The starting design is a 63-residue minibinder that lies against peptide deformylase from Chloroflexota, making contact through two helices, the loop between them and its N-terminus.

Target: MAVREILIYPQSKNELRAKSQPVEKIDKSLKHLIADLKDTLQAHENGIGLASPQINVHKQVVIVCLGYEQEGEWVTGPPEALINPRVIEAGDERRDFDGCLSFPGLYGETIRPHLLRVTGLDEQGQPFDRYYEGFNAVVVHHEIDHLEGVLFIDRVQSAKDLYTLEKNTRGQTIRVPFNAKIPG

Starting design: MWTEEDFKELEESAIRQLRYMRRNGENFGTDEEQFYAIFRELFIENGEDTSSLDEGYRAILEE

Here is the predicted structure of the unmutated complex.
């Protein structure tokens, strides 16, 4: 089990843009890959998803930390693997927060389905057919995109939907939109 | 979809953020060079000239 280096845009653009191949066997090699992806994701405080190509392994494996809203805050669950995931239905497209460990310091709002039906295998190799909704659908959709070489910047509609983070005078982290006028 | 005005705003915002990071020592999981590289590639991929962005970054490094 190891924390792997996450590929960073643009230095590893070609690797991040490469399509990933289906997993053919549920074997020890796959189990090691899943463990490494989970370890790598958990080493990053703000990470809630990671796709295998982000550690330079082009297999159709993603890790997601799905969750739920509790008292106005998002509570994330444990990491789980989706193997050979495929979107078979998508709807309810909405704007939502997006960001990626391969784009450190850059965030944005993307338009993604908030109702998503996905088939694939779980990490025991059992077939699943699941519906995801809300932000969970956003997370799953984002990670599946990586398997096709689609990056979150591709789903940002305009430069004004990008933002960075700053700390205000009270030490609170705030969003700074790229089209904001700031005295200079 | 992204316009010339969008890229002008993007450049101004990138330079402001790079200066913020340098002055405050706050990187949010990145550094100035990496952050600059992201924006530079976005310009290149969209066929935008990087000269003004590059000059702005170099000026920050000399502050």
């Amino acid at each position: 089990m190891a924390v792997r280096e996450i590929l960073i845009y643009p230095q590893s653009k070609n690797e991040l843009r490469a399509k990933s191949q289906p997993v053919e066997k549920i074997d020890k090699s796959l189990k090691h890959l899943i463990a490494d992806l989970k370890d790598t994701l958990q080493a990053h405080e703000n990470g809630i998803g990671l796709a295998s190509p982000q550690i330079n392994v082009h297999k159709q494996v993603v890790i997601v930390c799905l969750g739920y809203e509790q008292e106005g805050e998002w509570v994330t669950g444990p990491p789980e693997a989706l193997i050979n995931p495929r979107v078979i239905e998508a709807g309810d497209e909405r704007r939502d927060f997006d960001g990626c460990l391969s784009f450190p310091g850059l965030y944005g709002e993307t338009i993604r389905p908030h109702l998503l039906r996905v088939t694939g295998l779980d990490e025991q190799g059992q077939p699943f057919d699941r519906y995801y909704e809300g932000f969970n659908a956003v997370v799953v959709h984002h990670e599946i995109d990586h398997l096709e070489g689609v990056l979150f910047i591709d789903r940002v509609q305009s430069a004004k939907d990008l933002y960075t983070l700053e700390k205000n005078t009270r030490g609170q982290t705030i969003r700074v939109p790229f089209n904001a006028k700031i005295p200079g | 979809m992204w316009t010339e005005e969008d890229f002008k705003e993007l450049e101004e915002s990138a330079i402001r953020q790079l200066r913020y990071m340098r002055r405050n020592g706050e990187n949010f999981g990145t550094d100035e060079e990496q952050f600059y590289a992201i924006f530079r590639e976005l310009f290149i991929e969209n066929g935008e000239d990087t000269s003004s962005l590059d000059e702005g970054y170099r000026a920050i490094l000399e502050e």

The binder's W2 rests on the target's V156–A159 loop and L162. Helix 1 runs past target F178 and T164, the connecting loop meets target L165–K167 and P104, and helix 2 covers target Y9, P10, K13, F103 and I153. All structures and changes in binding described here are computational predictions, not experimental observations. Each round applies replacements to the binder's best version so far, the working design.

Round 1 makes W2->L + F35->N + I38->W and ranks far worse. No reliable bound structure emerges, so only the old contacts can be read: W2 on the target's V156–A159 loop, F35 on target T164, and I38 on target Y9 and F103. Shrinking one aromatic residue, making another polar or crowding position 38 could each be responsible.

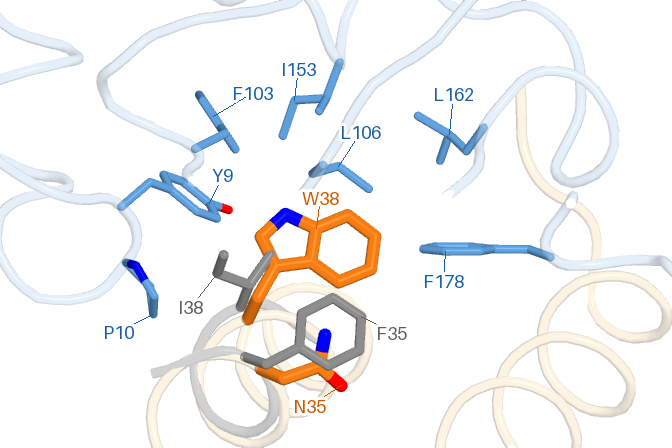
I38->W and F35->N near target Y9, F103, L106 and F178, with old side chains gray, new ones orange and target residues blue. Throughout, dashed lines are the polar contacts of just the one model drawn; a bond that most other predictions lack is treated as absent in the text.

With F28->Y + A37->L in round 2, predicted affinity is essentially unchanged. In the binder's loop, Y28 keeps the phenylalanine's contacts with target L165 and K167 but loses E166. On helix 2, L37 touches target P10 just as alanine does, so the larger side chain finds no new partner. The starting design is retained.

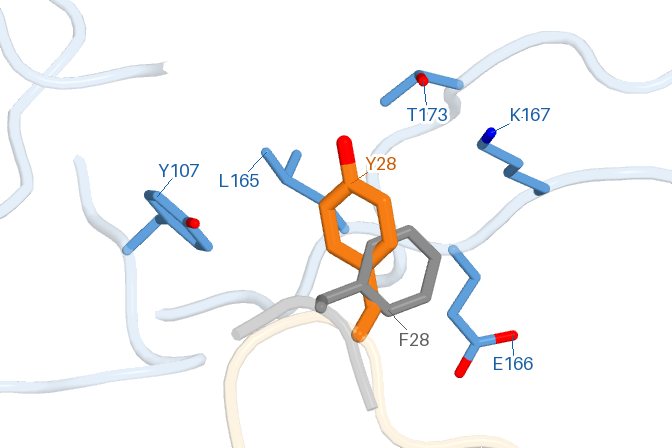
F28->Y beside target L165, E166 and K167.

In round 3, S13->A + L42->I is predicted to strengthen binding, and the pair enters the working design. A13 gives up the serine's hydrogen bond to the backbone of target F178 but still lies against that residue, while I42 takes over the leucine's contact with target I153. Binder E45 also loses its salt bridge to target K13. The contacts do not explain the gain, although alanine's preference for helices may contribute.

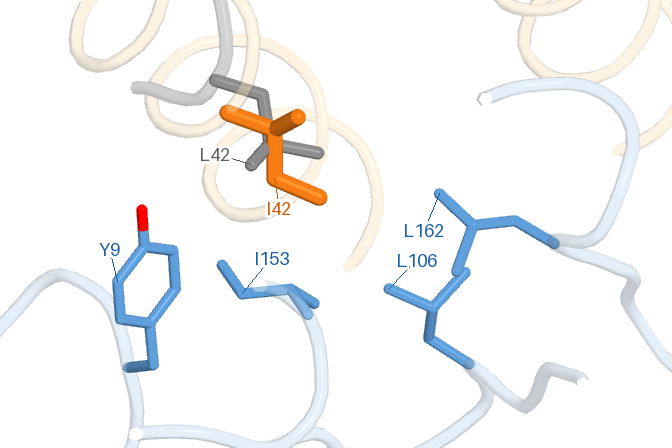
L42->I with target I153, Y9, L106 and L162.

Round 4, D6->E + I38->K + E41->D, scores below the working design. E6 preserves a hydrogen bond to target S158. K38 hydrogen-bonds to the backbone of target P104, but brings a charge beside target Y9 and F103, where isoleucine offers a nonpolar surface. The shorter D41 keeps the salt bridge to target K13 and adds a hydrogen bond to target Y9, while binder E45 loses its packing against both. The new polar bonds may not repay the cost of partly burying a lysine.

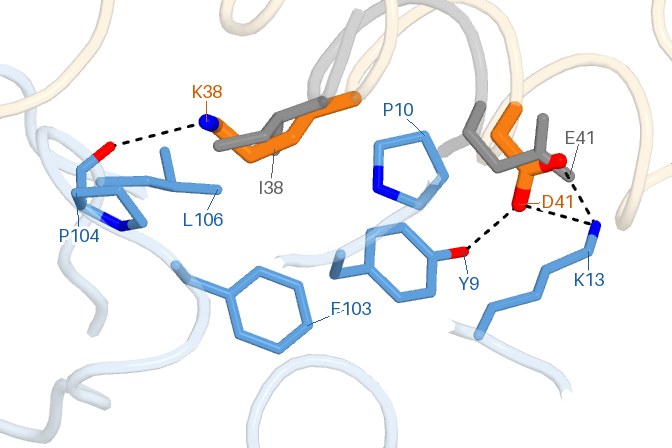
I38->K and E41->D among target Y9, P10, K13, F103 and P104.

Predicted affinity increases in round 5 with G29->E + Q34->L + I38->M, and all three are kept. Where glycine only grazes the target, E29 lies against target G105 and Y107 and hydrogen-bonds to both. L34 trades the glutamine's hydrogen bonds to target Y9 and Q11 for nonpolar contact with P104, retaining I8. The flexible M38 maintains the contacts with target Y9, F103 and P104 and also reaches L106. Fuller coverage of this largely hydrophobic patch plausibly outweighs the contacts that binder F28 loses, though no single replacement can be credited.

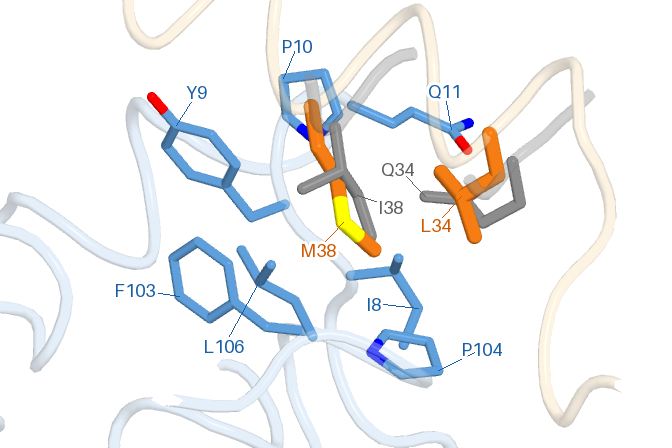
I38->M and Q34->L with target I8, Y9, F103, P104 and L106.

The round 6 pair, F28->Y + M38->E, is strongly disfavored by the calculation. The complex cannot be modelled with confidence. In the working design, F28 touches target E166 and M38 sits among target Y9, F103, P104 and L106. A carboxylate in that nonpolar setting would shed water without gaining a compensating charge, making E38 the likelier cause.

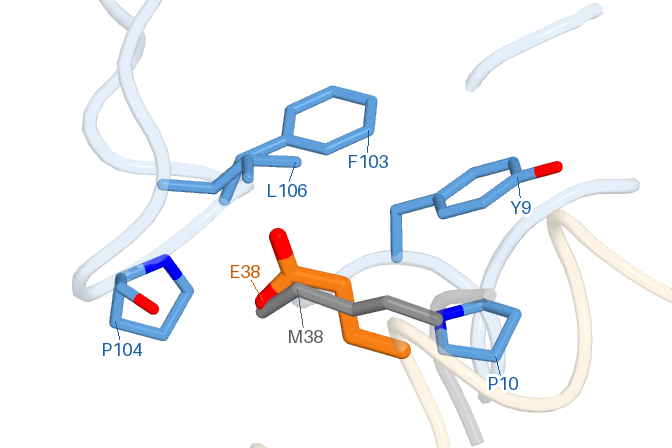
M38->E amid target Y9, F103, P104 and L106.

Round 7 combines D6->E + F28->Y and ranks level with the working design, which stays as it is. Position 6 only skims target S158 and A159 with either acid. Y28 remains against target E166 and adds a hydrogen bond to it, without apparent benefit. Because tyrosine is tolerated here, the loss in round 6 points more firmly to E38.

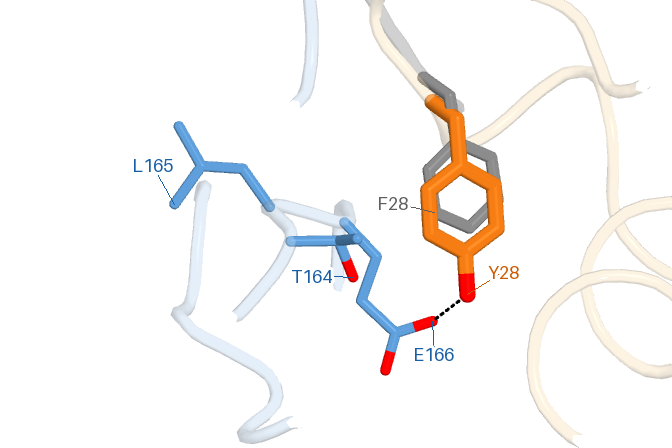
F28->Y next to target T164, L165 and E166.

For R16->V + I42->M + E45->V in round 8, predicted affinity decreases sharply. On helix 1, R16 has little contact to lose and V16 touches target K181. M42 still meets target I153. The clearest change is at position 45, where glutamate hydrogen-bonds to target Y9, lies against K13 and forms a salt bridge with R17, whereas valine merely brushes Y9. Losing an acid beside these basic residues probably hurts, and two new valines may also destabilize the binder's helices.

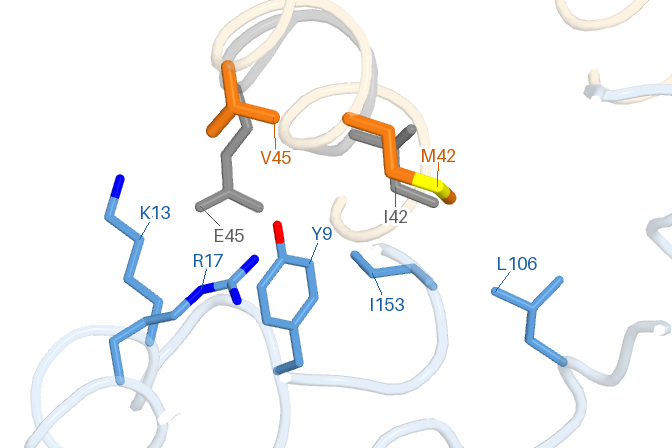
E45->V and I42->M facing target Y9, K13, R17 and I153.

D6->E + N46->R, in round 9, leaves the ranking about the same and is not adopted. E6 reaches target S158 with a hydrogen bond. R46, replacing a helix 2 asparagine with no stable partner, hydrogen-bonds to the backbone of target I153 and V156. Such bonds may do little more than replace those made with water.

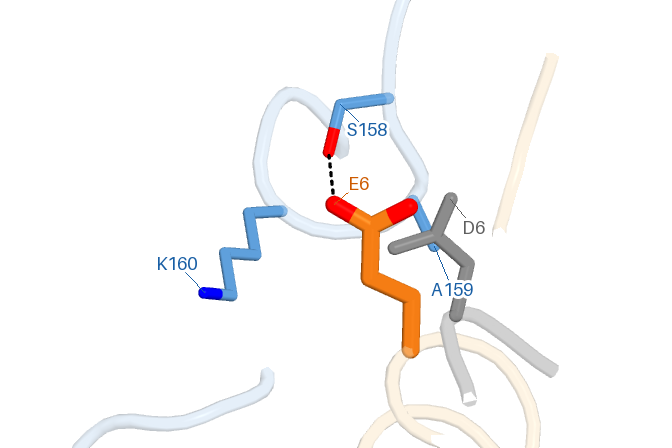
D6->E near target S158, A159 and K160.

Round 10 introduces W2->T + A13->L + T30->L, which is predicted to weaken binding. Tryptophan spreads across target V156–A159 and hydrogen-bonds to the backbone there, while the small T2 makes no lasting contact. L13 moves from target F178 to A159 and K160, and L30 from target P104 to G105 and L106. Binder Q17 and F35 also stop packing against target T164. The missing indole is a plausible cause, but the wider rearrangement prevents a firm assignment.

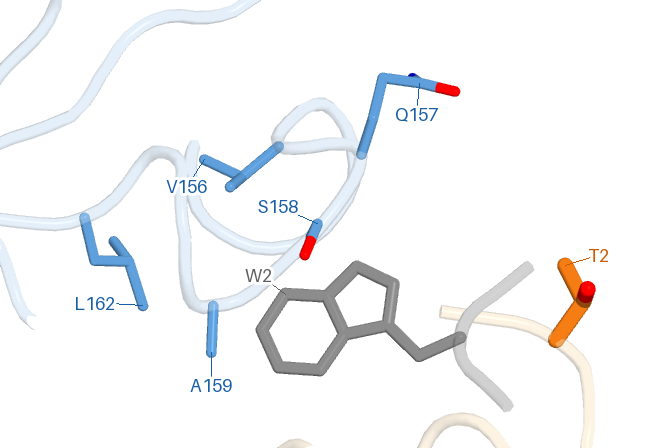
W2->T at target V156, Q157, S158, A159 and L162.

In round 11, D6->E + Q17->K + F39->I scores above the working design and replaces it. K17 on helix 1 keeps the glutamine's hydrogen bond to target T164, touches F178 and adds a salt bridge to E166. I39 retains target F178 but gives up L106, and E6 hydrogen-bonds to target S158. Binder N27 also gains a backbone-to-backbone hydrogen bond with target K167. Since E6 appears in two neutral rounds, the new charge pair is an attractive explanation, although I39 may contribute.

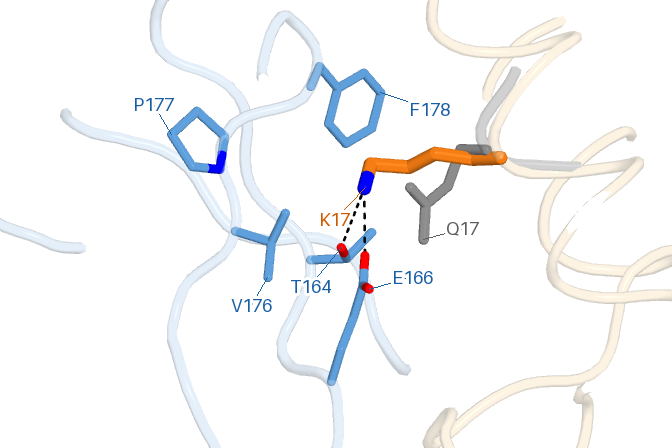
Q17->K with target T164, E166 and F178.

The calculation disfavors N27->P + F28->Y + M38->I in round 12. Proline has no amide hydrogen and restricts the loop's shape, and the backbone bond to target K167 disappears. Y28 loses the phenylalanine's contacts with target T164 and E166, leaving both loop residues only in glancing contact with target L165. I38 holds target Y9 and F103 but no longer reaches P104 or L106. Either the displaced loop or the reduced packing could account for the decline.

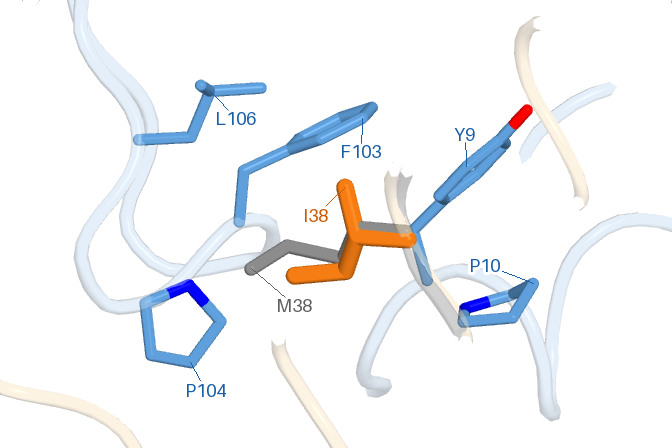
M38->I against target Y9, F103, P104 and L106.

Round 13, W2->N + E41->V, ranks far below the working design. The prediction gives no dependable binding arrangement. Asparagine is unlikely to cover target V156–A159 and L162 as tryptophan does, and valine cannot reproduce the salt bridge from E41 to target K13. Two separate anchors are altered together, so their shares of the loss are unknown.

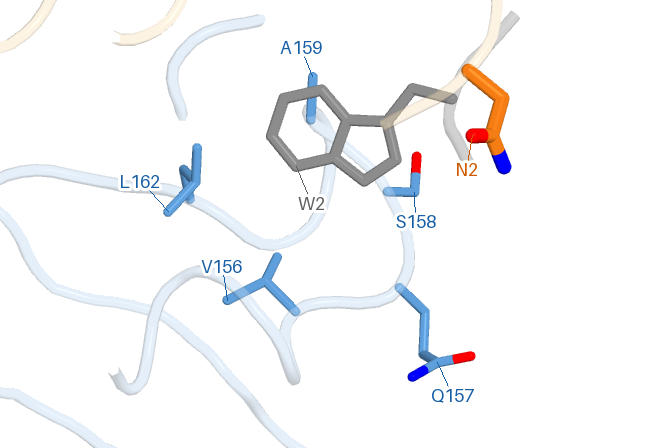
W2->N alongside target V156, Q157, A159 and L162.

With E29->Q + L34->A in round 14, predicted affinity decreases. Q29 still hydrogen-bonds to target Y107 and touches L165, but loses the glutamate's contacts with G105. A34 appears too short to reach target I8 and P104, which leucine covers. Both replacements thin the contact around the target's P104–G105 turn, a likely reason for the drop.

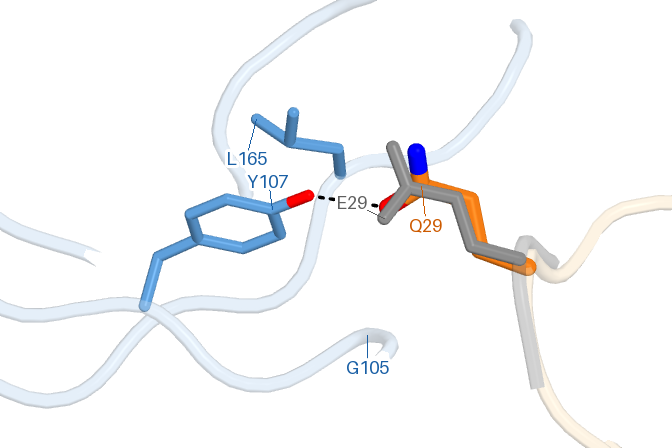
E29->Q near target G105, Y107 and L165.

Round 15 makes A13->D + A37->L, which is favored by the calculation and carried forward. D13 stays against target F178 and extends to N179, without forming a salt bridge. L37 again contacts only target P10, and binder E6 settles closer against target S158. The neutral result with L37 in round 2 hints at D13, but the background differs and these modest contact changes do not fully explain the gain.

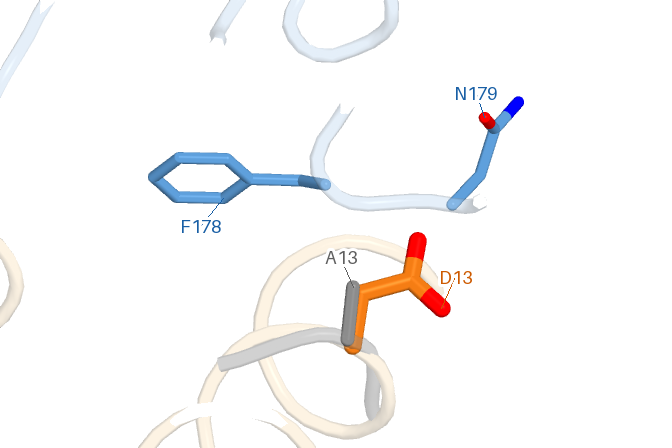
A13->D beside target F178 and N179.

The best design overall is that of round 15, which ranks far better than the start and has a confidently predicted interface. It carries D6->E + S13->D + Q17->K + G29->E + Q34->L + A37->L + I38->M + F39->I + L42->I.

Final design: MWTEEEFKELEEDAIRKLRYMRRNGENFETDEELFYLMIREIFIENGEDTSSLDEGYRAILEE

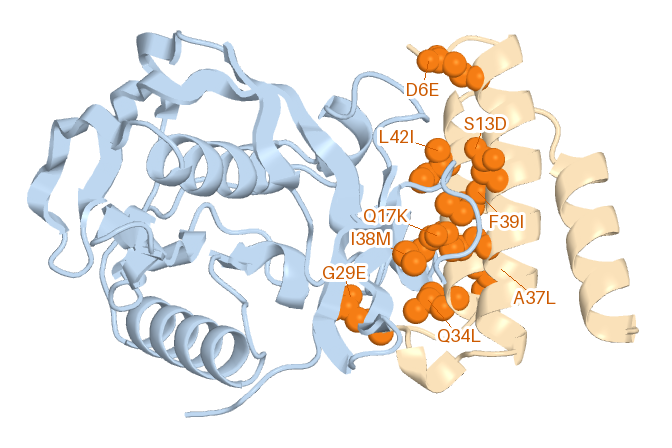
The whole final complex, with the target pale blue, the binder pale orange and side chains that differ from the start as orange spheres.

The predictions favor a binder that covers the target's nonpolar surfaces and pairs with the charges beside them, although every preference is inferred from grouped replacements. Binder position 38 suits a flexible hydrophobic residue such as methionine, reaching target Y9, F103, P104 and L106. Around it, leucine at 34 covers target I8 and P104, and isoleucine at 42 meets target I153. Tryptophan at 2 holds the target's V156–A159 loop, while binder L10, D13, F35 and I39 surround target F178.

Among polar contacts, the calculation favors acids at binder positions 41 and 45 for target K13 and R17, lysine at 17 for target E166, glutamate at 29 for target Y107, and a loop able to pair its backbone with target K167. Extra hydrogen bonds from positions 28 and 46 bring no evident benefit. The changes to avoid are those found in disfavored designs: a charge or tryptophan at 38, a smaller residue at 2, alanine at 34, proline at 27, and valine in place of either acid at 41 or 45.